# Nanobody variants against an Algoriphagus DinB-like protein

The target is a DinB-like domain-containing protein from Algoriphagus, and the sequence used here may cover just one domain of it. The binding site is a mostly helical surface, where acidic side chains lie next to a small hydrophobic patch, together with a neighbouring loop.

Target sequence: MEEANRIKSLFAKQFDGKPWLGVNFTEKLQEVTPEMAAYKITPDTNSIWEILNHIIGWREVVLQGFPQNGYITPSHNYLHPVENTSYLEWEHTLVRLKDSQQDWTEFFETLDESIFDQPFGDKPYTYYELMLGILHHDIYHLGQISLLIKLIPKRLK

Starting binder, a nanobody (VHH) of 122 residues: EVQLVESGGGVVQPGGSLRLSCAASGFTFSRSYMYWYRQAAGIERELIASITYRNRILYVDSVKGRFTISRDNSENTMYLQMNSLRAEDTGLYYCARLKLPSDHPYAVAWYWGQGTLVTVSS

In silico complex, binder last:
């Protein structure tokens, strides 16, 4: 379980610990209000809230796909519109993210490392690559969120 | 087919109590986010309580300390215990499910029950 523990540690540090990159996910999200999260820089760009729904959706669908050895990407890519922008709706989105983090933590604690080199279904990558892919996906979108916070008008901050 | 069926609404005096139930079927209830919304006449539907599959619970401030959301995964049922009811709690109460679809991109992200009416009046 040495490698699973290393991946778990990297995943946890990036979420709410002290990652090498210096910014963790939950700390960055503390800068975001519901109004900021729902704001679109242009009509064709994703809001922070849509990006966070996208992150949560992929964390869940990938993990759920491990027993069935597959998943299907929906056409909306989990970027569904945010219709209600109350503080309660935003807080609920943040607790959904926390649930997904706990799910992944428990997965790493119990996984059998023999799966790492196995192909994931008919996909051109292994389980190991997919697990690291979720970490990379988090980091990629954290960069987008950080940029969007800078671009959002001061009046919304 | 996803179904959400609310029950337990009725007429009650101020200070009274009601327990709402939401019977769920057609999906994996134990892995779902579940919600109570309420809609008073002429007002947009508002989220009043939510519960995640890991039992993380949120309430809107106006119901904190009076309402308790819970779930029973063995019965596929969510509950809302409403105590110390006030006239302003009158409205149509909906249970709702957020589907993060994995298999059907045109499915509605939200599924709603038909609602159950709560009337708080003297």
């Amino acid at each position: 379980m040495e490698e699973a523990n290393r991946i778990k540690s990297l995943f946890a540090k990036q979420f709410d610990g002290k990652p090498w990159l210096g910014v963790n996910f939950t700390e960055k999200l503390q800068e975001v209000t519901p109004e900021m999260a729902a704001y679109k820089i242009t009509p064709d760009t994703n809001s922070i809230w849509e990006i966070l729904n996208h992150i949560i959706g992929w964390r869940e669908v990938v993990l759920q796909g491990f027993p069935q050895n597959g998943y299907i990407t929906p056409s909306h890519n989990y970027l569904h519109p945010v219709e209600n922008t109350s503080y309660l709706e935003w807080e609920h989105t943040l607790v959904r993210l926390k649930d997904s983090q706990q799910d992944w933590t428990e997965f790493f604690e119990t996984l059998d490392e023999s799966i790492f080199d196995q192909p994931f279904g008919d996909k051109p990558y292994t389980y190991y690559e997919l697990m690291l892919g979720i970490l990379h996906h988090d980091i990629y979108h954290l960069g987008q969120i950080s940029l969007l916070i800078k671009l959002i008008p001061k009046r919304l901050k | 087919e996803v179904q959400l069926v609310e029950s337990g609404g009725g007429v009650v005096q101020p200070g009274g109590s009601l327990r709402l139930s939401c019977a769920a079927s057609g999906f994996t209830f134990s892995r779902s986010y579940m919600y109570w919304y309420r809609q008073a006449a002429g007002i947009e539907r508002e989220l009043i309580a939510s519960i995640t599959y890991r039992n993380r619970i949120l309430y809107v401030d106006s119901v904190k300390g009076r309402f308790t959301i819970s779930r029973d995964n063995s019965e596929n049922t969510m509950y809302l215990q409403m105590n110390s009811l006030r006239a302003e709690d009158t409205g149509l109460y909906y249970c709702a499910r957020l589907k993060l679809p994995s298999d059907h991109p045109y499915a509605v992200a939200w599924y709603w029950g038909q609602g159950t009416l709560v009337t708080v009046s003297s």

All structures and outcomes described here are computed predictions, and none has been checked by experiment. Residues are numbered sequentially along each chain, without an antibody numbering scheme.

In the starting model, the binder's CDR2 lies along the target helix that runs from L88 to E106. CDR1 and nearby framework residues meet the same helix, while CDR3 reaches target R96 and Y78. Each candidate is made from, and compared with, the best design so far, called the parent sequence.

## T52S

Predicted binding after T52S is much stronger. In CDR2, binder T52 hydrogen-bonds to target D99 and rests against it. Serine keeps the hydrogen bond and gives up the packing.

Contacts also shift elsewhere. Binder Y33 moves its hydrogen bond from target E60 to D99 and stops packing against target H92, binder S102 gains packing and a hydrogen bond with target Q64, and binder Y37 loses its hydrogen bond to target E89. Removing the threonine methyl group may give the polar side chains room to settle around D99. T52S is carried forward.

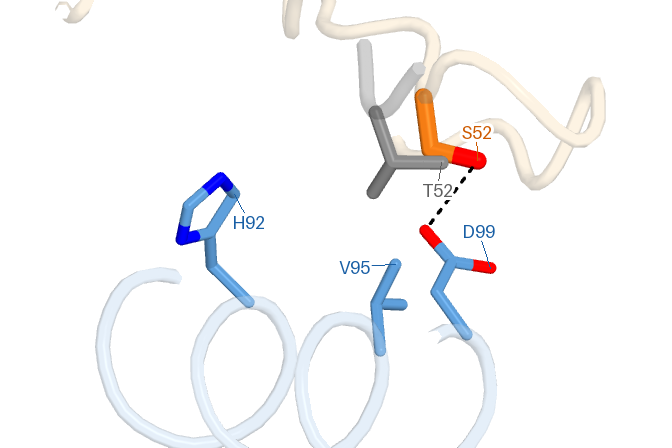
T52S beside target H92, V95 and D99, with the old side chain in gray, the new one in orange and the target's residues in blue. The close-ups each come from a single predicted structure, whose polar contacts are dashed; the text goes by what most predictions agree on, which may be fewer bonds.

## Y33I

After Y33I, the binder's modelled binding is far worse than that of the parent sequence. This CDR1 tyrosine lies against target R96 and hydrogen-bonds to target D99, whereas isoleucine only grazes target H92 and R96. Binder L100 also loses contact with R96, and binder S102 with target Q64. A short, branched side chain with no hydroxyl probably cannot replace the tyrosine's reach or its polar contact, and Y33 stays.

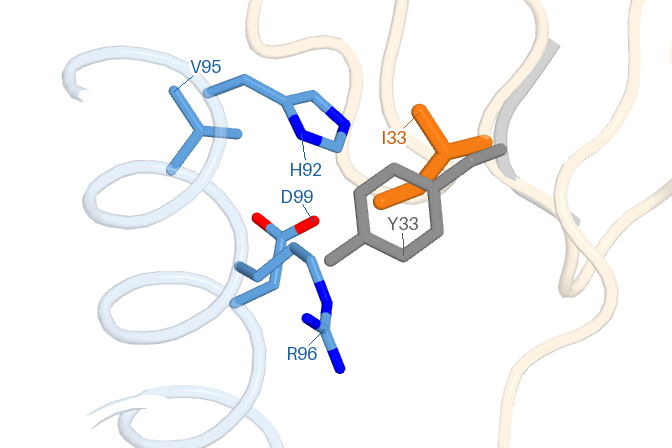
Y33I with target H92, V95, R96 and D99.

## R31K, R54P and D103N

With the binder mutations R31K, R54P and D103N together, computed binding worsens sharply. In the parent sequence, R31 in CDR1 forms a salt bridge with target D103, and R54 in CDR2 pairs with target D103 and E106 while packing along the helix. The binder's own D103, in CDR3, has no lasting contact with the target.

The candidate cannot be placed reliably on the target, so its contacts are unknown. Proline removes a positive charge facing acidic residues and restricts the backbone, which could explain the loss, but the mutations are not separated here. None is kept.

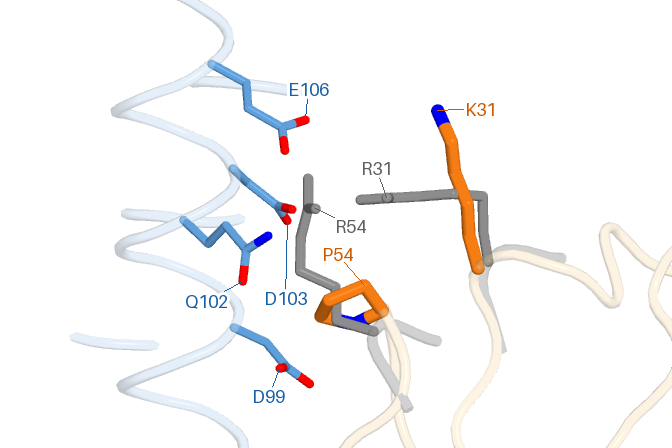
R54P and R31K, with the candidate laid onto the earlier design's pose, near target D99, Q102, D103 and E106.

## Y53H

The Y53H change is predicted to hurt binding. Binder Y53, in CDR2, sits against target D99 and D103 and hydrogen-bonds to the latter. Histidine makes the same contacts with its smaller ring, so the contacts do not explain the decline. The parent sequence keeps its tyrosine.

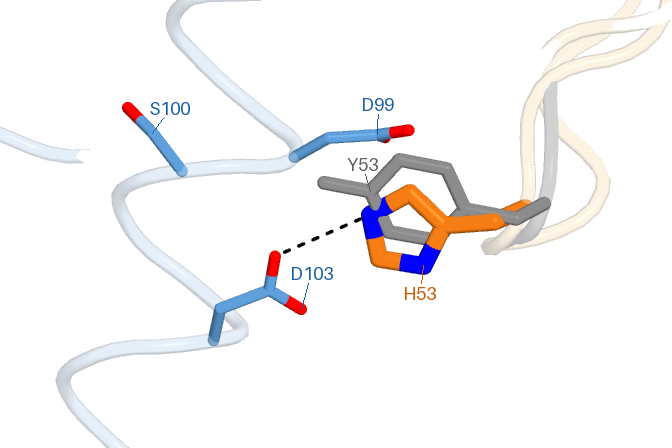
Y53H next to target D99, S100 and D103.

## R31Y, R56Y and D103N

Binding after the binder mutations R31Y, R56Y and D103N is expected to be much weaker. In the parent sequence, R56 in CDR2 stretches across target V95 and K98, forms a salt bridge with target D99 and hydrogen-bonds to target Q102. Binder R31 pairs with target D103, while binder D103 has no regular partner on the target.

No trustworthy arrangement of the complex emerges for this candidate. Replacing arginines with neutral rings plausibly spoils the charge match with the acidic helix, although no single mutation can be blamed. All three are dropped.

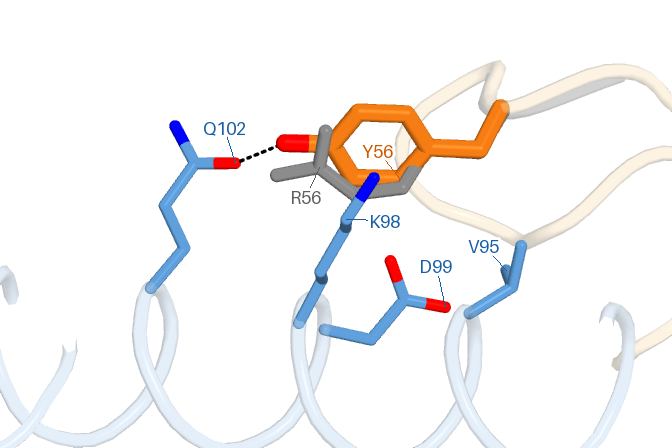
R56Y with target V95, K98, D99 and Q102.

## H104G, Y106D and A109G

After H104G, Y106D and A109G, all in CDR3, predicted binding is better than that of the parent sequence. Binder Y106 only brushes target H76, but aspartate in its place hydrogen-bonds to the backbone and side chain of S75 in the target loop. A carboxylate is a good acceptor for a backbone amide or a serine hydroxyl. Binder positions 104 and 109 make no consistent contact before or after.

Elsewhere, binder Y33, L98 and P101 gain packing against target H92, R96 and V61 respectively, while binder L100 leaves R96 and binder S102 leaves target Q64. The aspartate may anchor CDR3 and the glycines may let it adjust, but the credit belongs to the set. All three mutations join T52S in the parent sequence.

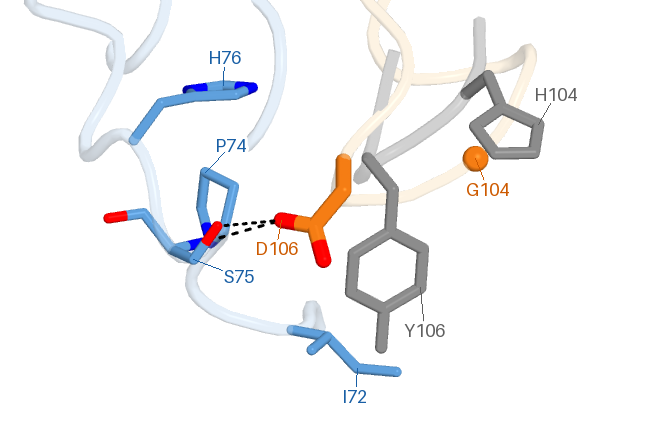
Y106D and H104G near target I72, P74, S75 and H76.

## R31K

Modelled binding with R31K alone holds at about the same level. Lysine keeps the positive charge, but it loses the arginine's salt bridge to target D103 and finds no stable contact of its own. Binder S102 meanwhile gains a backbone hydrogen bond to target Q64.

The salt bridge therefore seems dispensable, or its loss is offset. This also hints that R31K is not the main problem in the candidate containing R54P, though the parent sequence differs. R31 is retained.

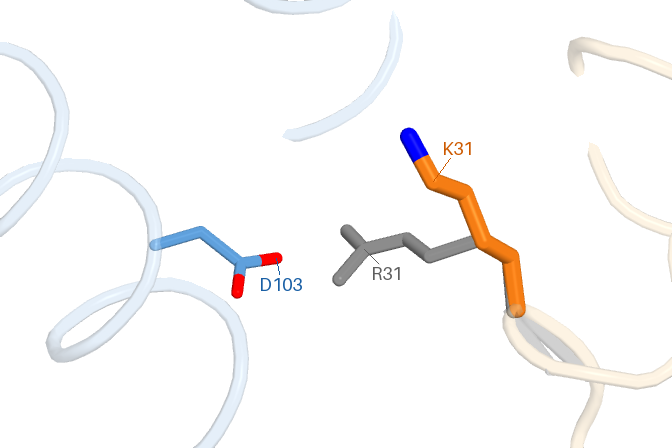
R31K beside target D103.

## P101L

The P101L change hurts computed binding. Binder P101, in CDR3, nestles against target V61 and Y78. Leucine still reaches V61 but loses Y78, and binder L98 no longer packs against target R96. Proline rings often sit well on aromatic side chains and also stiffen loops, and either property could matter here. The proline stays.

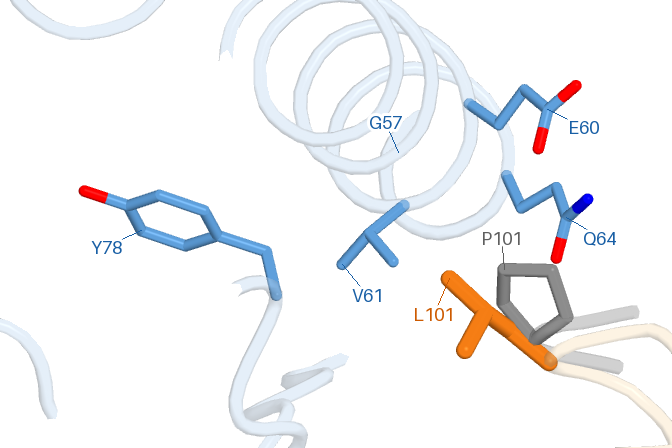
P101L among target G57, E60, V61, Q64 and Y78.

## L58R

Predicted binding after L58R is far weaker. Binder L58, in CDR2, fits against target L88, E91, H92 and V95. With arginine the binder's placement is too uncertain for contacts to be read. The likely cause is that a long, charged side chain suits the patch formed by L88 and V95 poorly, even with the acidic E91 close by. L58 is kept.

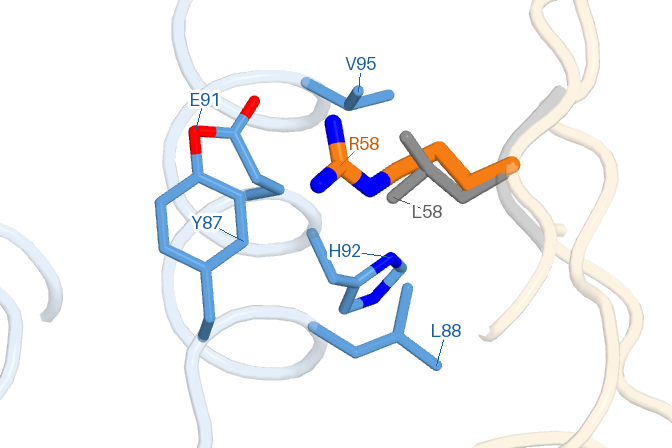
L58R, with the candidate laid onto the earlier design's pose, beside target Y87, L88, E91, H92 and V95.

## Y33L

After Y33L, binding is expected to be worse than that of the parent sequence. Binder Y33 now packs against target H92, R96 and D99 and hydrogen-bonds to D99, and leucine retains just the packing on R96. As with isoleucine, hydrophobic bulk alone appears to be insufficient. The penalty is milder than for Y33I, but the two candidates come from different parent sequences. Y33L is not carried forward.

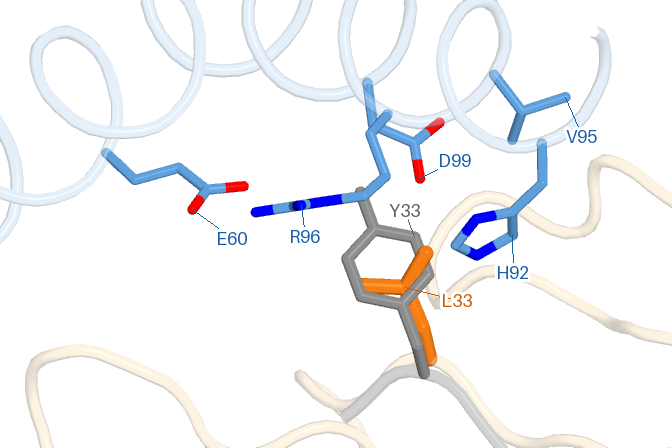
Y33L with target E60, H92, V95, R96 and D99.

## R54S

Computed binding with R54S worsens greatly. Binder R54 lies along target D99 and Q102 and forms salt bridges with target D103 and E106. Serine replaces these with a hydrogen bond to D99, and in CDR3 binder D106 loses a hydrogen bond to target S75. A small polar group seems a poor substitute for a positive charge long enough to reach the acidic end of the helix. The arginine remains.

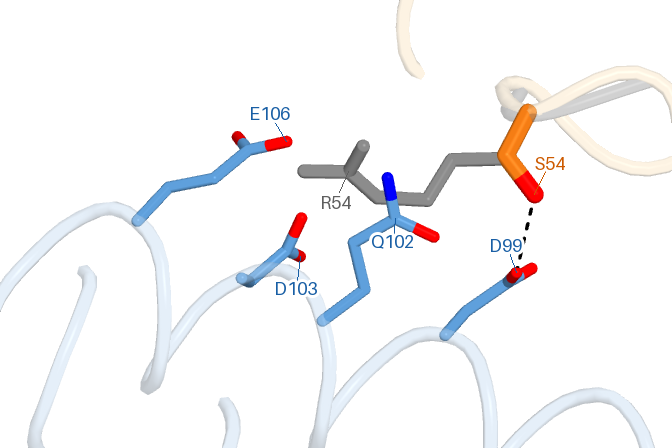
R54S facing target D99, Q102, D103 and E106.

## R54Y

The R54Y change is predicted to hurt binding badly. Tyrosine is large and can form hydrogen bonds, but it lacks the charge behind the arginine's salt bridges to target D103 and E106. The modelling yields no dependable bound structure, so new contacts cannot be described. Taken with R54S, the result suggests that restoring size without charge is not enough. The parent sequence is unchanged.

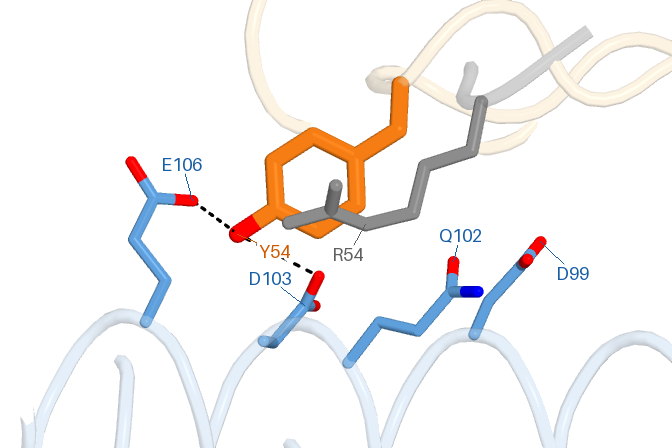
R54Y near target D99, Q102, D103 and E106.

## Y33Q

Modelled binding after Y33Q is much weaker. Glutamine touches target H92 and hydrogen-bonds to it, but gives up the tyrosine's packing on target R96 and D99 and its hydrogen bond to D99. Isoleucine, leucine and glutamine all fall short, so the position probably needs a broad ring and a polar tip together. Y33 stays in place.

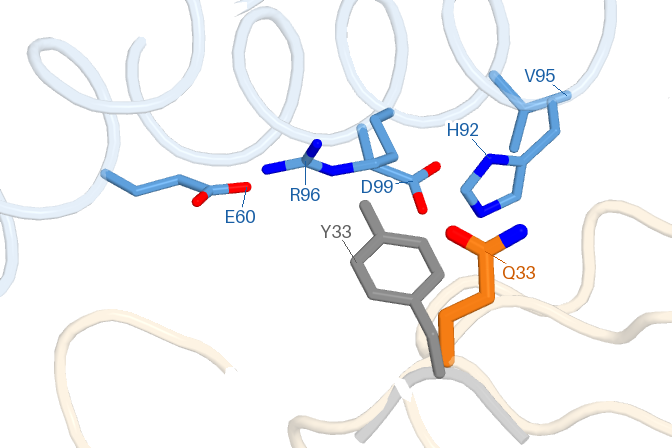
Y33Q beside target E60, H92, V95, R96 and D99.

## W110L

After W110L, the binder's predicted binding is better than that of the parent sequence. Neither tryptophan nor leucine at this CDR3 position makes sustained contact with the target, so the contacts offer no explanation. An indirect effect on the shape of the loop is possible. W110L becomes part of the parent sequence.

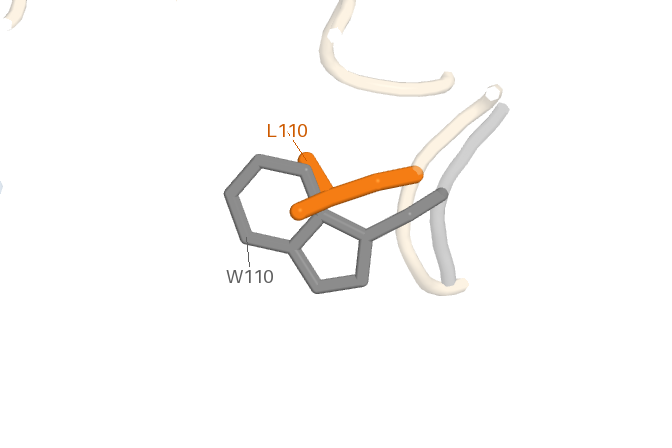
W110L, with no target residue close enough to be drawn.

## P105Y

Binding with P105Y is expected to hold roughly steady. Binder P105, in CDR3, rests on target I72. Tyrosine keeps that contact and extends to target P74, which binder D106 now touches too. The added packing brings no clear benefit, perhaps because it comes at the cost of proline's rigidity. The parent sequence keeps P105.

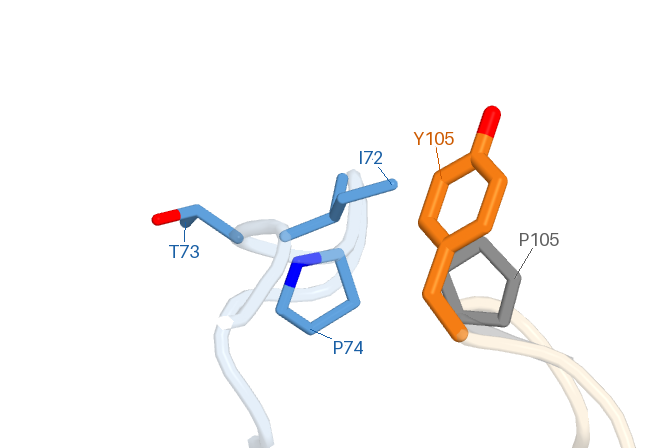
P105Y alongside target I72, T73 and P74.

## R54G

The R54G change severely hurts computed binding. Glycine makes only glancing contact with target D99, and the arginine's packing on target Q102 and its salt bridges to target D103 and E106 disappear. This agrees with the serine, tyrosine and proline candidates and supports the inference that the position needs a long, positively charged side chain. R54G is discarded.

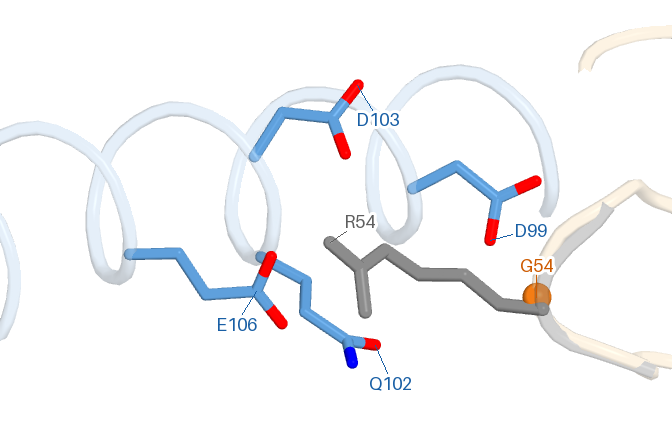
R54G with target D99, Q102, D103 and E106.

## The resulting design

The best design overall carries T52S, H104G, Y106D, A109G and W110L. It is predicted to bind far better than the starting binder, and its interface is modelled with confidence.

Final sequence: EVQLVESGGGVVQPGGSLRLSCAASGFTFSRSYMYWYRQAAGIERELIASISYRNRILYVDSVKGRFTISRDNSENTMYLQMNSLRAEDTGLYYCARLKLPSDGPDAVGLYWGQGTLVTVSS

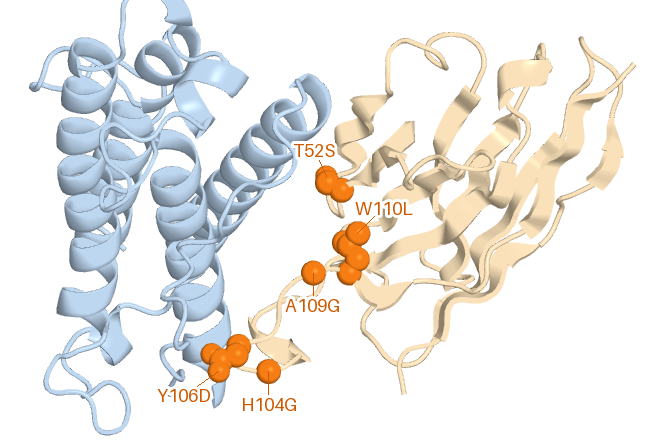
The whole final complex, with the target in pale blue, the binder in pale orange and the side chains that differ from the start as orange spheres.

## What this target wants from a binder

The predictions favor a binder that meets the target's acidic D99, D103 and E106 with positive charge and hydrogen-bond donors. Arginine at binder position 54 is the clearest case, along with tyrosine at 33, a small serine at 52 and tyrosine in preference to histidine at 53. Binder R56 is well connected to the same helix, though it is only changed in combination, and position 31 accepts lysine as well as arginine.

Nonpolar contacts complete the modelled interface, with binder L58 on target L88 and V95, and binder P101 on target V61 and Y78. In CDR3, the predictions prefer aspartate at 106, facing target S75, as a set with glycines at 104 and 109. They also prefer leucine to tryptophan at 110, while 105 takes either proline or tyrosine.

The changes they advise against are removing the charge at binder position 54, replacing the ring at 33 with an aliphatic or amide side chain, putting arginine on the hydrophobic patch at 58 and exchanging the proline at 101 for leucine.